The target is YajD, a putative HNH nuclease from Bacillales, or possibly one domain of it. Its site combines a helical stretch near the N-terminus with loops in the middle and toward the end of the chain. The binder is a nanobody, and both chains are numbered sequentially, without an antibody numbering scheme. All structures and outcomes here are computed, and none has been tested experimentally.

Target: MNFYKLKIWKNKRVKVLKRDSYECQECKRYGRNRTATTVHHCNPLETHPQWRLESWNLLSLCTTCHDKMHDRNNNVLTTLGEYWRERVTKVSPLPRNISTKQQRTEEEDLFQ

Starting nanobody, the first working design: EVQLVESGGGLVQAGGSLRLSCVASGITLDDHGMAWYRQPPGNERDWVATIADDDTSYADSVKGRFTVSRDNAKNTLYLQMNSLEPEDTATYYCWDYEDEIWGQGTLVTVSS

The two are predicted to dock like this:
Amino acid sequence: MNFYKLKIWKNKRVKVLKRDSYECQECKRYGRNRTATTVHHCNPLETHPQWRLESWNLLSLCTTCHDKMHDRNNNVLTTLGEYWRERVTKVSPLPRNISTKQQRTEEEDLFQ
Amino acid sequence: EVQLVESGGGLVQAGGSLRLSCVASGITLDDHGMAWYRQPPGNERDWVATIADDDTSYADSVKGRFTVSRDNAKNTLYLQMNSLEPEDTATYYCWDYEDEIWGQGTLVTVSS
Repeated sequence: MNFYKLKIWKNKRVKVLKRDSYECQECKRYGRNRTATTVHHCNPLETHPQWRLESWNLLSLCTTCHDKMHDRNNNVLTTLGEYWRERVTKVSPLPRNISTKQQRTEEEDLFQ
Repeated sequence: EVQLVESGGGLVQAGGSLRLSCVASGITLDDHGMAWYRQPPGNERDWVATIADDDTSYADSVKGRFTVSRDNAKNTLYLQMNSLEPEDTATYYCWDYEDEIWGQGTLVTVSS
């Protein structure tokens, strides 16, 4: 089944848009307010399917900025796509020893 | 508050089968994407399988041998593991994508 048609994805998409105030996060870096129209997988679905529903891996973008993330000819991320991939992966919750399972909600709030 | 409790681990011979359970409380399981991860002794936690709505996906190393499922009436996530290999030896954890929490883990040991 197509992942993007799943109910759980549609719900996650709305939550991420709300987290990002429906603003394109790339435009926001340059002081511009542009409405986000898509939610981008910073670590792509094809290479990191395990992170497809991770809020820290998801970024609200306008269509123009979303297109800038992908090199269609080579099926890889652009330099800008790699910038965001590295940035979100750096702040990703890392696996912890089982005895310390308590702080992930606070880390999710850091992406807002 | 959300809690995840894994069970069903144990010692099994190569070629054998085992079913793991993850009982959730504080959530309605069908509203959340859920995953199984495993941590081999002395190694990092590796992704095993994801279920979201009725969609499932698997790491290449377990495709065809492991099946993730859930029973919404029991609020329980399952991992059926068949054709077990010594390389499957690990502590298995369930993961909630929405709340970003881990269970305590259940140890699976596969002997030669």

What is the predicted binding consequence of H32Y? Reduced binding. H32, in CDR1, only grazes target I8, yet with tyrosine the mutant has no reliable pose. The larger ring may be hard to accommodate, though so faint a contact explains little.

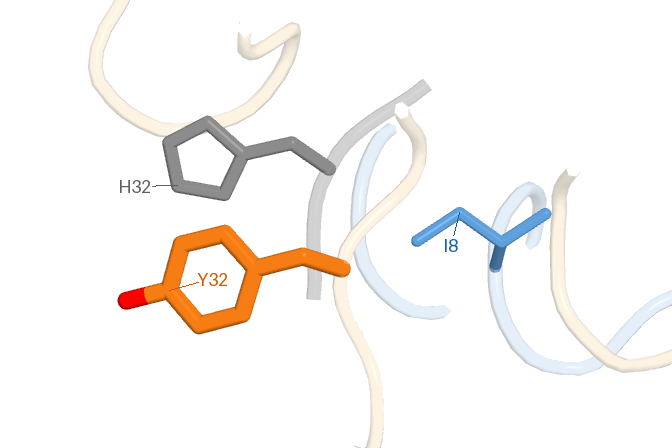
H32Y beside target I8, with the old side chain gray, the new one orange and target residues blue. The close-ups each come from a single predicted structure, whose polar contacts are dashed; the text counts only contacts that most of the models share.

Gain, loss or no change from D53N/E98D? A predicted loss. D53, in CDR2, rests on target I8 and hydrogen-bonds to the backbone of K7 and I8. E98, in CDR3, forms salt bridges with target K12 and K15. One substitution removes a charge and the other shortens a side chain, and no dependable complex emerges. Either could be responsible.

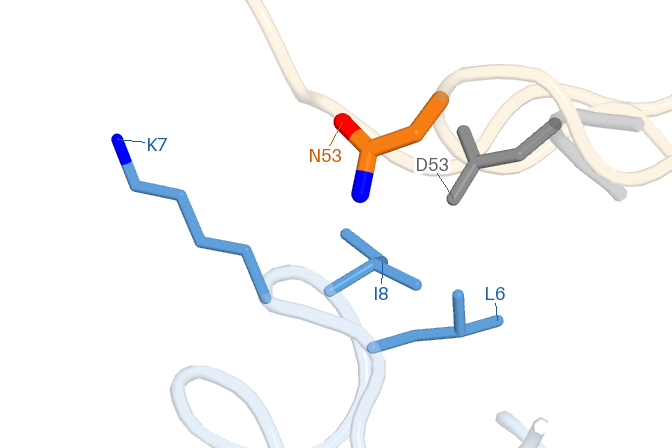
D53N with target L6, K7 and I8.

Is Y97S something I'd regret ordering? No, it improves predicted binding. Y97, in CDR3, lies against target L53 and E54 and hydrogen-bonds to the Q50 backbone. Serine trades these contacts for a hydrogen bond to E54. The pose shifts, and binder W95 gains packing against target L94, so the smaller residue probably lets the nanobody settle better. This becomes the working design.

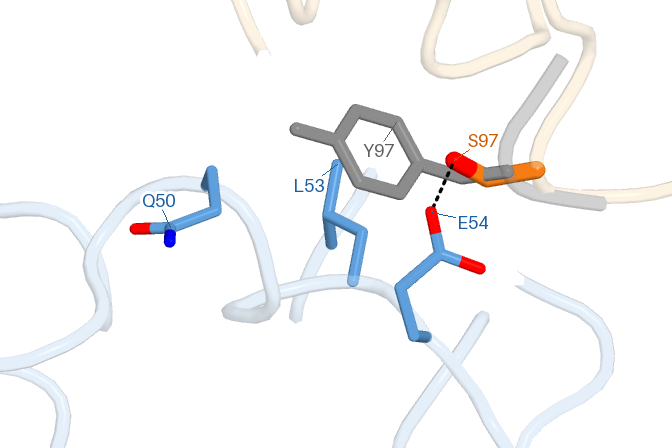
Y97S with target Q50, L53 and E54.

In which direction does G33R/A52V/S97D/E98M push predicted binding? Sharply downward, with no credible pose. Arginine and valine add bulk at binder positions 33 and 52, both beside target I8. D97 would bring a negative charge to target E54, and M98 cannot form the lysine salt bridges. Each is a plausible cause, but none is isolated.

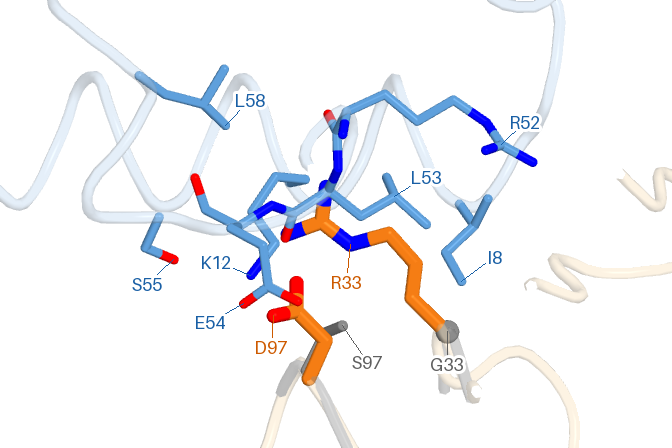
G33R and S97D laid onto the earlier pose, near target I8, K12, L53 and E54.

Would swapping the working design for D30E/D53S improve our hit? Yes, a predicted improvement. Position 30, in CDR1, has no lasting target contact with either acid. S53 gives up aspartate's packing and backbone hydrogen bond at target I8 and merely brushes L6 and I8, while binder S57 gains contact with target P49. These changes do not readily explain the gain. Both substitutions are carried forward.

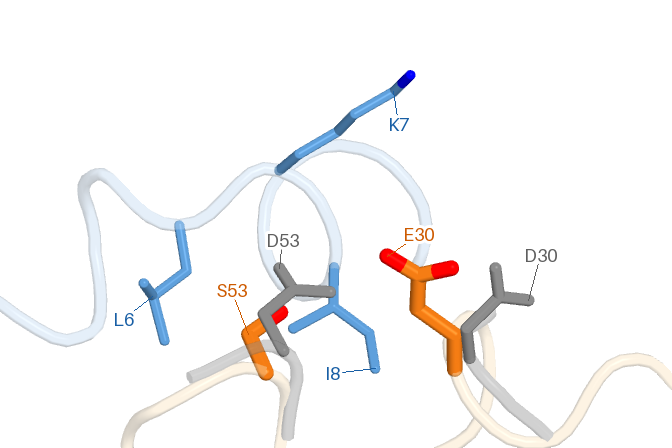
D53S and D30E, with target L6, K7 and I8.

Will T56S let the binder engage the target more strongly? No, less strongly, in the prediction. T56, in CDR2, just reaches target R52, and serine makes no consistent contact. Binder D55 also loses its packing on target L6, and binder S97 its hydrogen bond to target E54. Threonine's branched side chain may help hold the loop in shape.

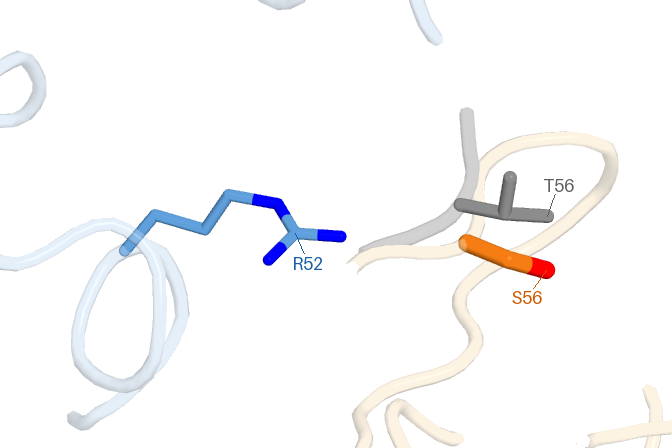
T56S beside target R52.

What does A52G/S53A/S57D/E98F do to predicted binding? It greatly reduces it, leaving no trustworthy pose. Glycine removes the methyl that meets target I8, and alanine removes the hydroxyl at binder position 53. Aspartate replaces the S57 that touches target P49 and hydrogen-bonds to R52. Phenylalanine cannot pair with target K12 and K15. The blame cannot be divided among them.

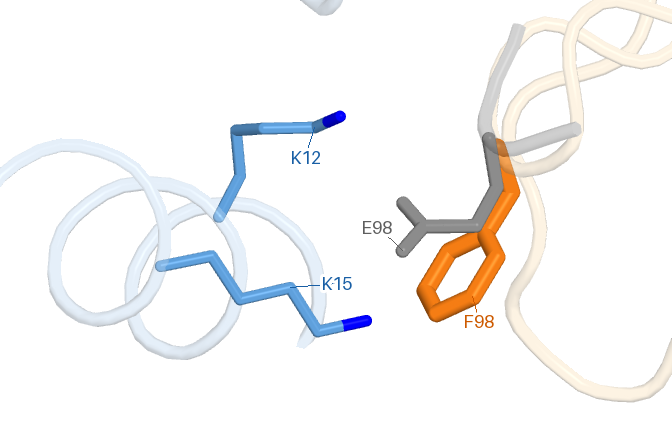
E98F laid onto the earlier pose, with target K12 and K15.

Gain, loss or no change from S57Q? A large predicted loss. Serine at this CDR2 position contacts both P49 and R52 of the target, whereas the glutamine mutant finds no convincing pose. Glutamine can still hydrogen-bond, so its long, flexible, polar side chain may simply fit this spot poorly.

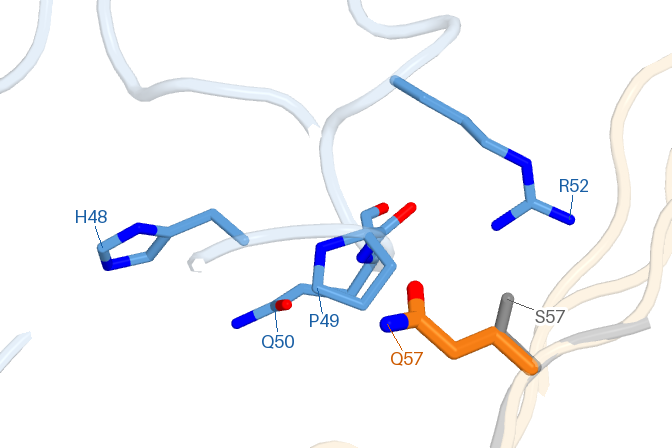
S57Q laid onto the earlier pose, with target H48, P49, Q50 and R52.

Would I regret ordering G33D/S97A? Yes, predicted binding gets much worse, and the pose becomes uncertain. Binder G33 lies lightly against target I8 and L53, hydrophobic neighbors unlikely to welcome a charge. Alanine at 97 lacks the hydroxyl that bonds to target E54. Either change, or both, could account for the result.

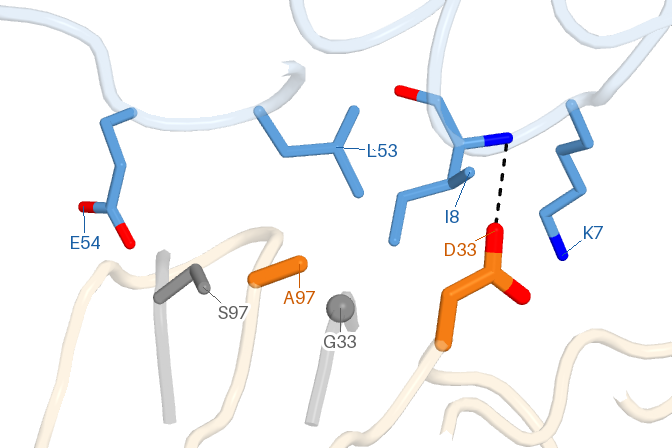
S97A and G33D, with target K7, I8, L53 and E54.

Which way does E98D alone push predicted binding? Downward. Aspartate keeps both salt bridges to target K12 and K15 but loses glutamate's packing against K15. Binder R45 and W102 also come away from target P95, and binder S57 from target P49. In this setting, the shorter acid may keep its partners at the expense of fit elsewhere.

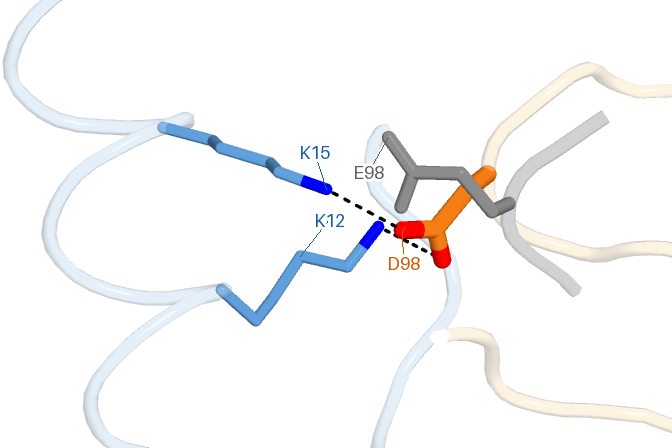
E98D with target K12 and K15.

Would replacing the working design with S97Y/E98D improve our hit? No, a major predicted setback, with no reliable pose. The mutant replaces the serine bonded to target E54 with the original tyrosine and shortens the acid facing K12 and K15. It combines two residues that have each fared worse in a single comparison.

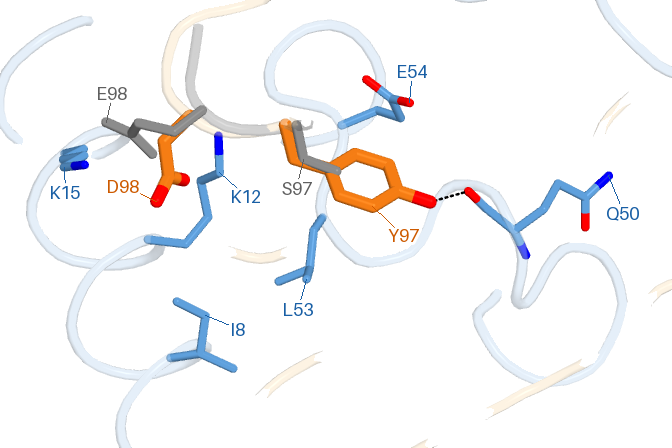
S97Y and E98D, with target K12, K15, Q50, L53 and E54.

Will S57G let the binder engage more strongly? No, far less strongly, as modelled. Glycine loses serine's packing on target P49 and its hydrogen bond to R52, which it now only skims. A backbone hydrogen bond between binder D55 and target R52 also disappears. The position seems to need a side chain, and glycine may loosen CDR2 as well.

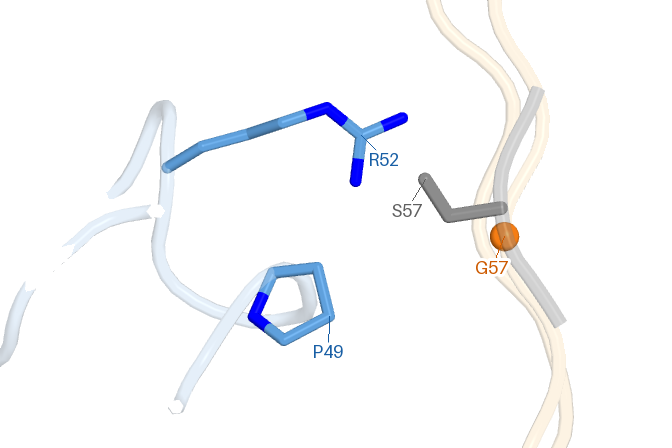
S57G with target P49 and R52.

What is the predicted binding consequence of S57I? Enhanced binding. Isoleucine gives up the hydrogen bond to target R52 and packs against both P49 and R52. It wins even though binder A52, D55 and W102 lose packing on target I8, L6 and P95, respectively. A proline ring and an arginine's carbon chain offer nonpolar surface, which a branched hydrophobe plausibly covers better than serine, glutamine or glycine. I57 joins the working design.

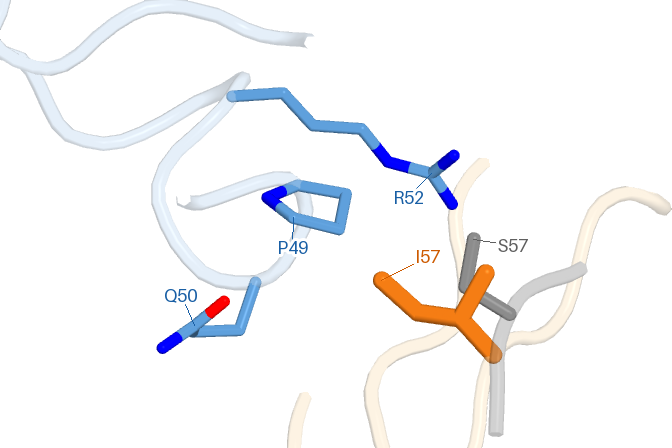
S57I with target P49, Q50 and R52.

Gain, loss or no change from S97Y alone? A large predicted loss. Tyrosine exchanges serine's bond to target E54 for packing on L53 and E54 and hydrogen bonds to K12 and the Q50 backbone. But the pose shifts: framework Y37 leaves target L94 and P95, and binder D55 loses its backbone hydrogen bond to target R52. The ring's local contacts apparently cost more than they bring.

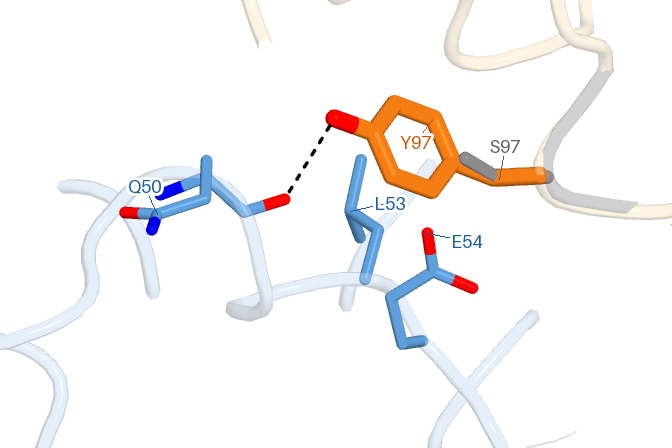
S97Y with target Q50, L53 and E54, the old binder laid onto the new pose.

Is S53Y/E98Y an order I'd regret? Yes, predicted binding falls steeply, and no dependable complex forms. One ring replaces a small serine at the edge of target I8. The other replaces the acid paired with target K12 and K15. Crowding and lost charge pairing are both possible causes.

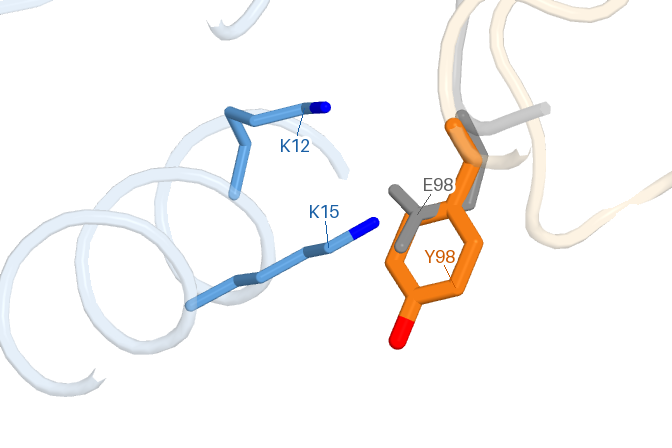
E98Y with target K12 and K15.

In which direction does D31Q/G33P/S53D/E98D push predicted binding? Upward. Q31, in CDR1, grazes target I8 just as aspartate does. P33 packs against target I8 and L53, which glycine hardly reaches. The restored D53 lies against target L6, K7 and I8 and hydrogen-bonds to the backbone of the latter two. D98 keeps both lysine salt bridges but not the packing on K15.

Binder A52 and D55 regain their packing on target I8 and L6, although D55 loses its backbone hydrogen bond to target R52. A closer fit around I8 may outweigh the cost that E98D shows alone, but no single substitution can take the credit. All four enter the working design.

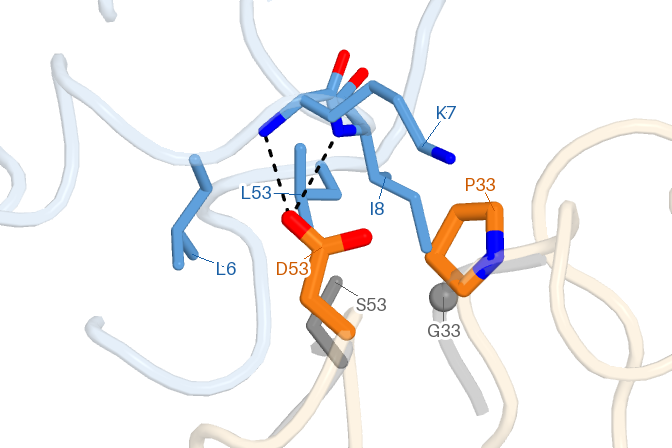
S53D and G33P, with target L6, K7, I8 and L53.

Would swapping the working design for P33D/D53G/D55V/S97R improve our hit? No, a severe predicted setback, without a credible pose. D33 puts a charge by target I8 and L53, G53 removes the side chain nestled against L6, K7 and I8, and V55 cannot form the salt bridge to R52. R97 could in principle pair with target E54, but is much larger than serine. Their separate effects are unknown.

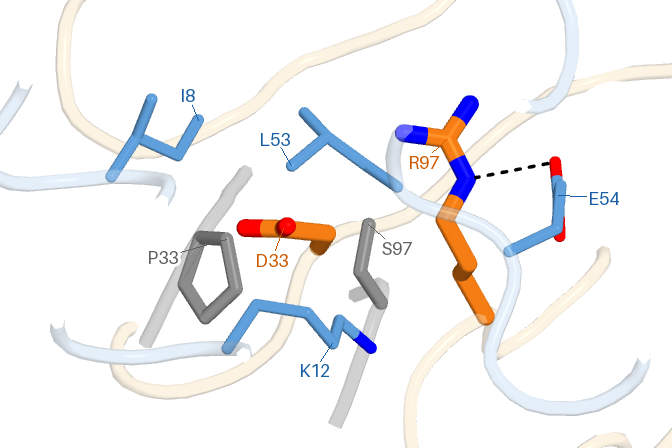
S97R and P33D, with target I8, K12, L53 and E54.

Will S97Y/E100D let the binder engage more strongly? No, much less strongly in the prediction, which yields no convincing pose. Tyrosine again displaces the serine bonded to target E54, while E100, in CDR3, has only glancing contact with target S55, W56 and P93. Tyrosine's earlier results make it the likelier cause, though E100D is not tested alone.

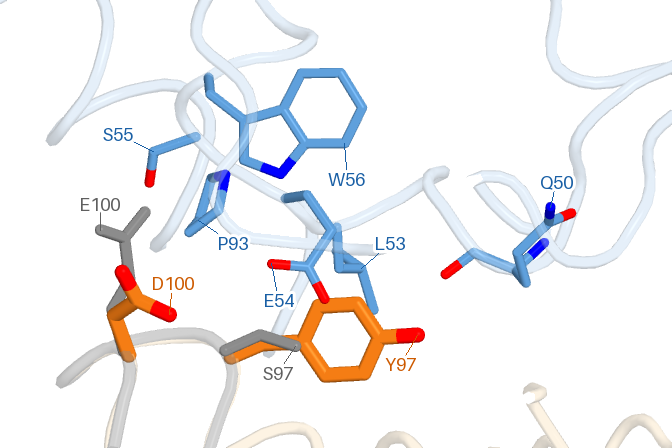
S97Y and E100D laid onto the earlier pose, with target Q50, L53, E54, S55, W56 and P93.

The best design overall carries D30E/D31Q/G33P/S57I/Y97S/E98D relative to the start. It is predicted to bind far better, and its interface is modelled with confidence.

Final nanobody: EVQLVESGGGLVQAGGSLRLSCVASGITLEQHPMAWYRQPPGNERDWVATIADDDTIYADSVKGRFTVSRDNAKNTLYLQMNSLEPEDTATYYCWDSDDEIWGQGTLVTVSS

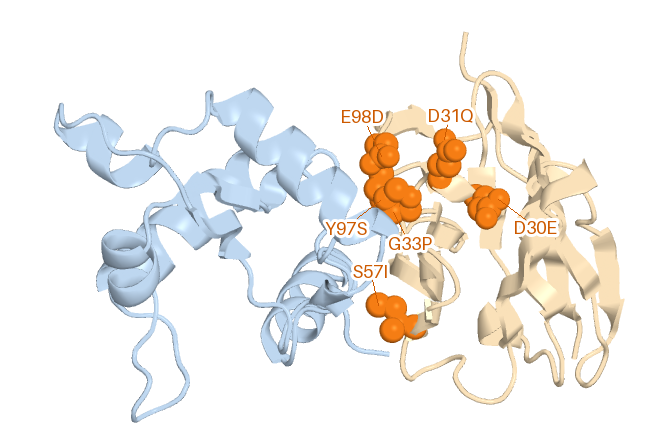
The final complex, with the target pale blue, the binder pale orange and side chains that differ from the start as orange spheres.

For this target, the predictions favor compact binder residues around target I8: proline at 33, alanine at 52 and aspartate at 53 to meet the exposed backbone, although serine at 53 also appears in an improved mutant. Target R52 is served by a salt bridge from binder D55 and by a branched hydrophobe at 57 that also covers target P49, with threonine preferred to serine at 56. Position 97 does best with a small hydroxyl directed at target E54. Position 98 needs an acid for target K12 and K15, with glutamate preferred in the one direct comparison and aspartate workable in the final combination.

Binder aromatics complete the modelled interface, though none of these is varied: W47 on target Q50, W95 on E54, P93 and L94, Y37 on L94 and P95, and W102 on L94. The predictions argue against tyrosine at binder positions 32 and 97 and against glycine or glutamine at 57. Less directly, since these changes come only in combinations, they also disfavor a charge at 33 or an uncharged residue at 98.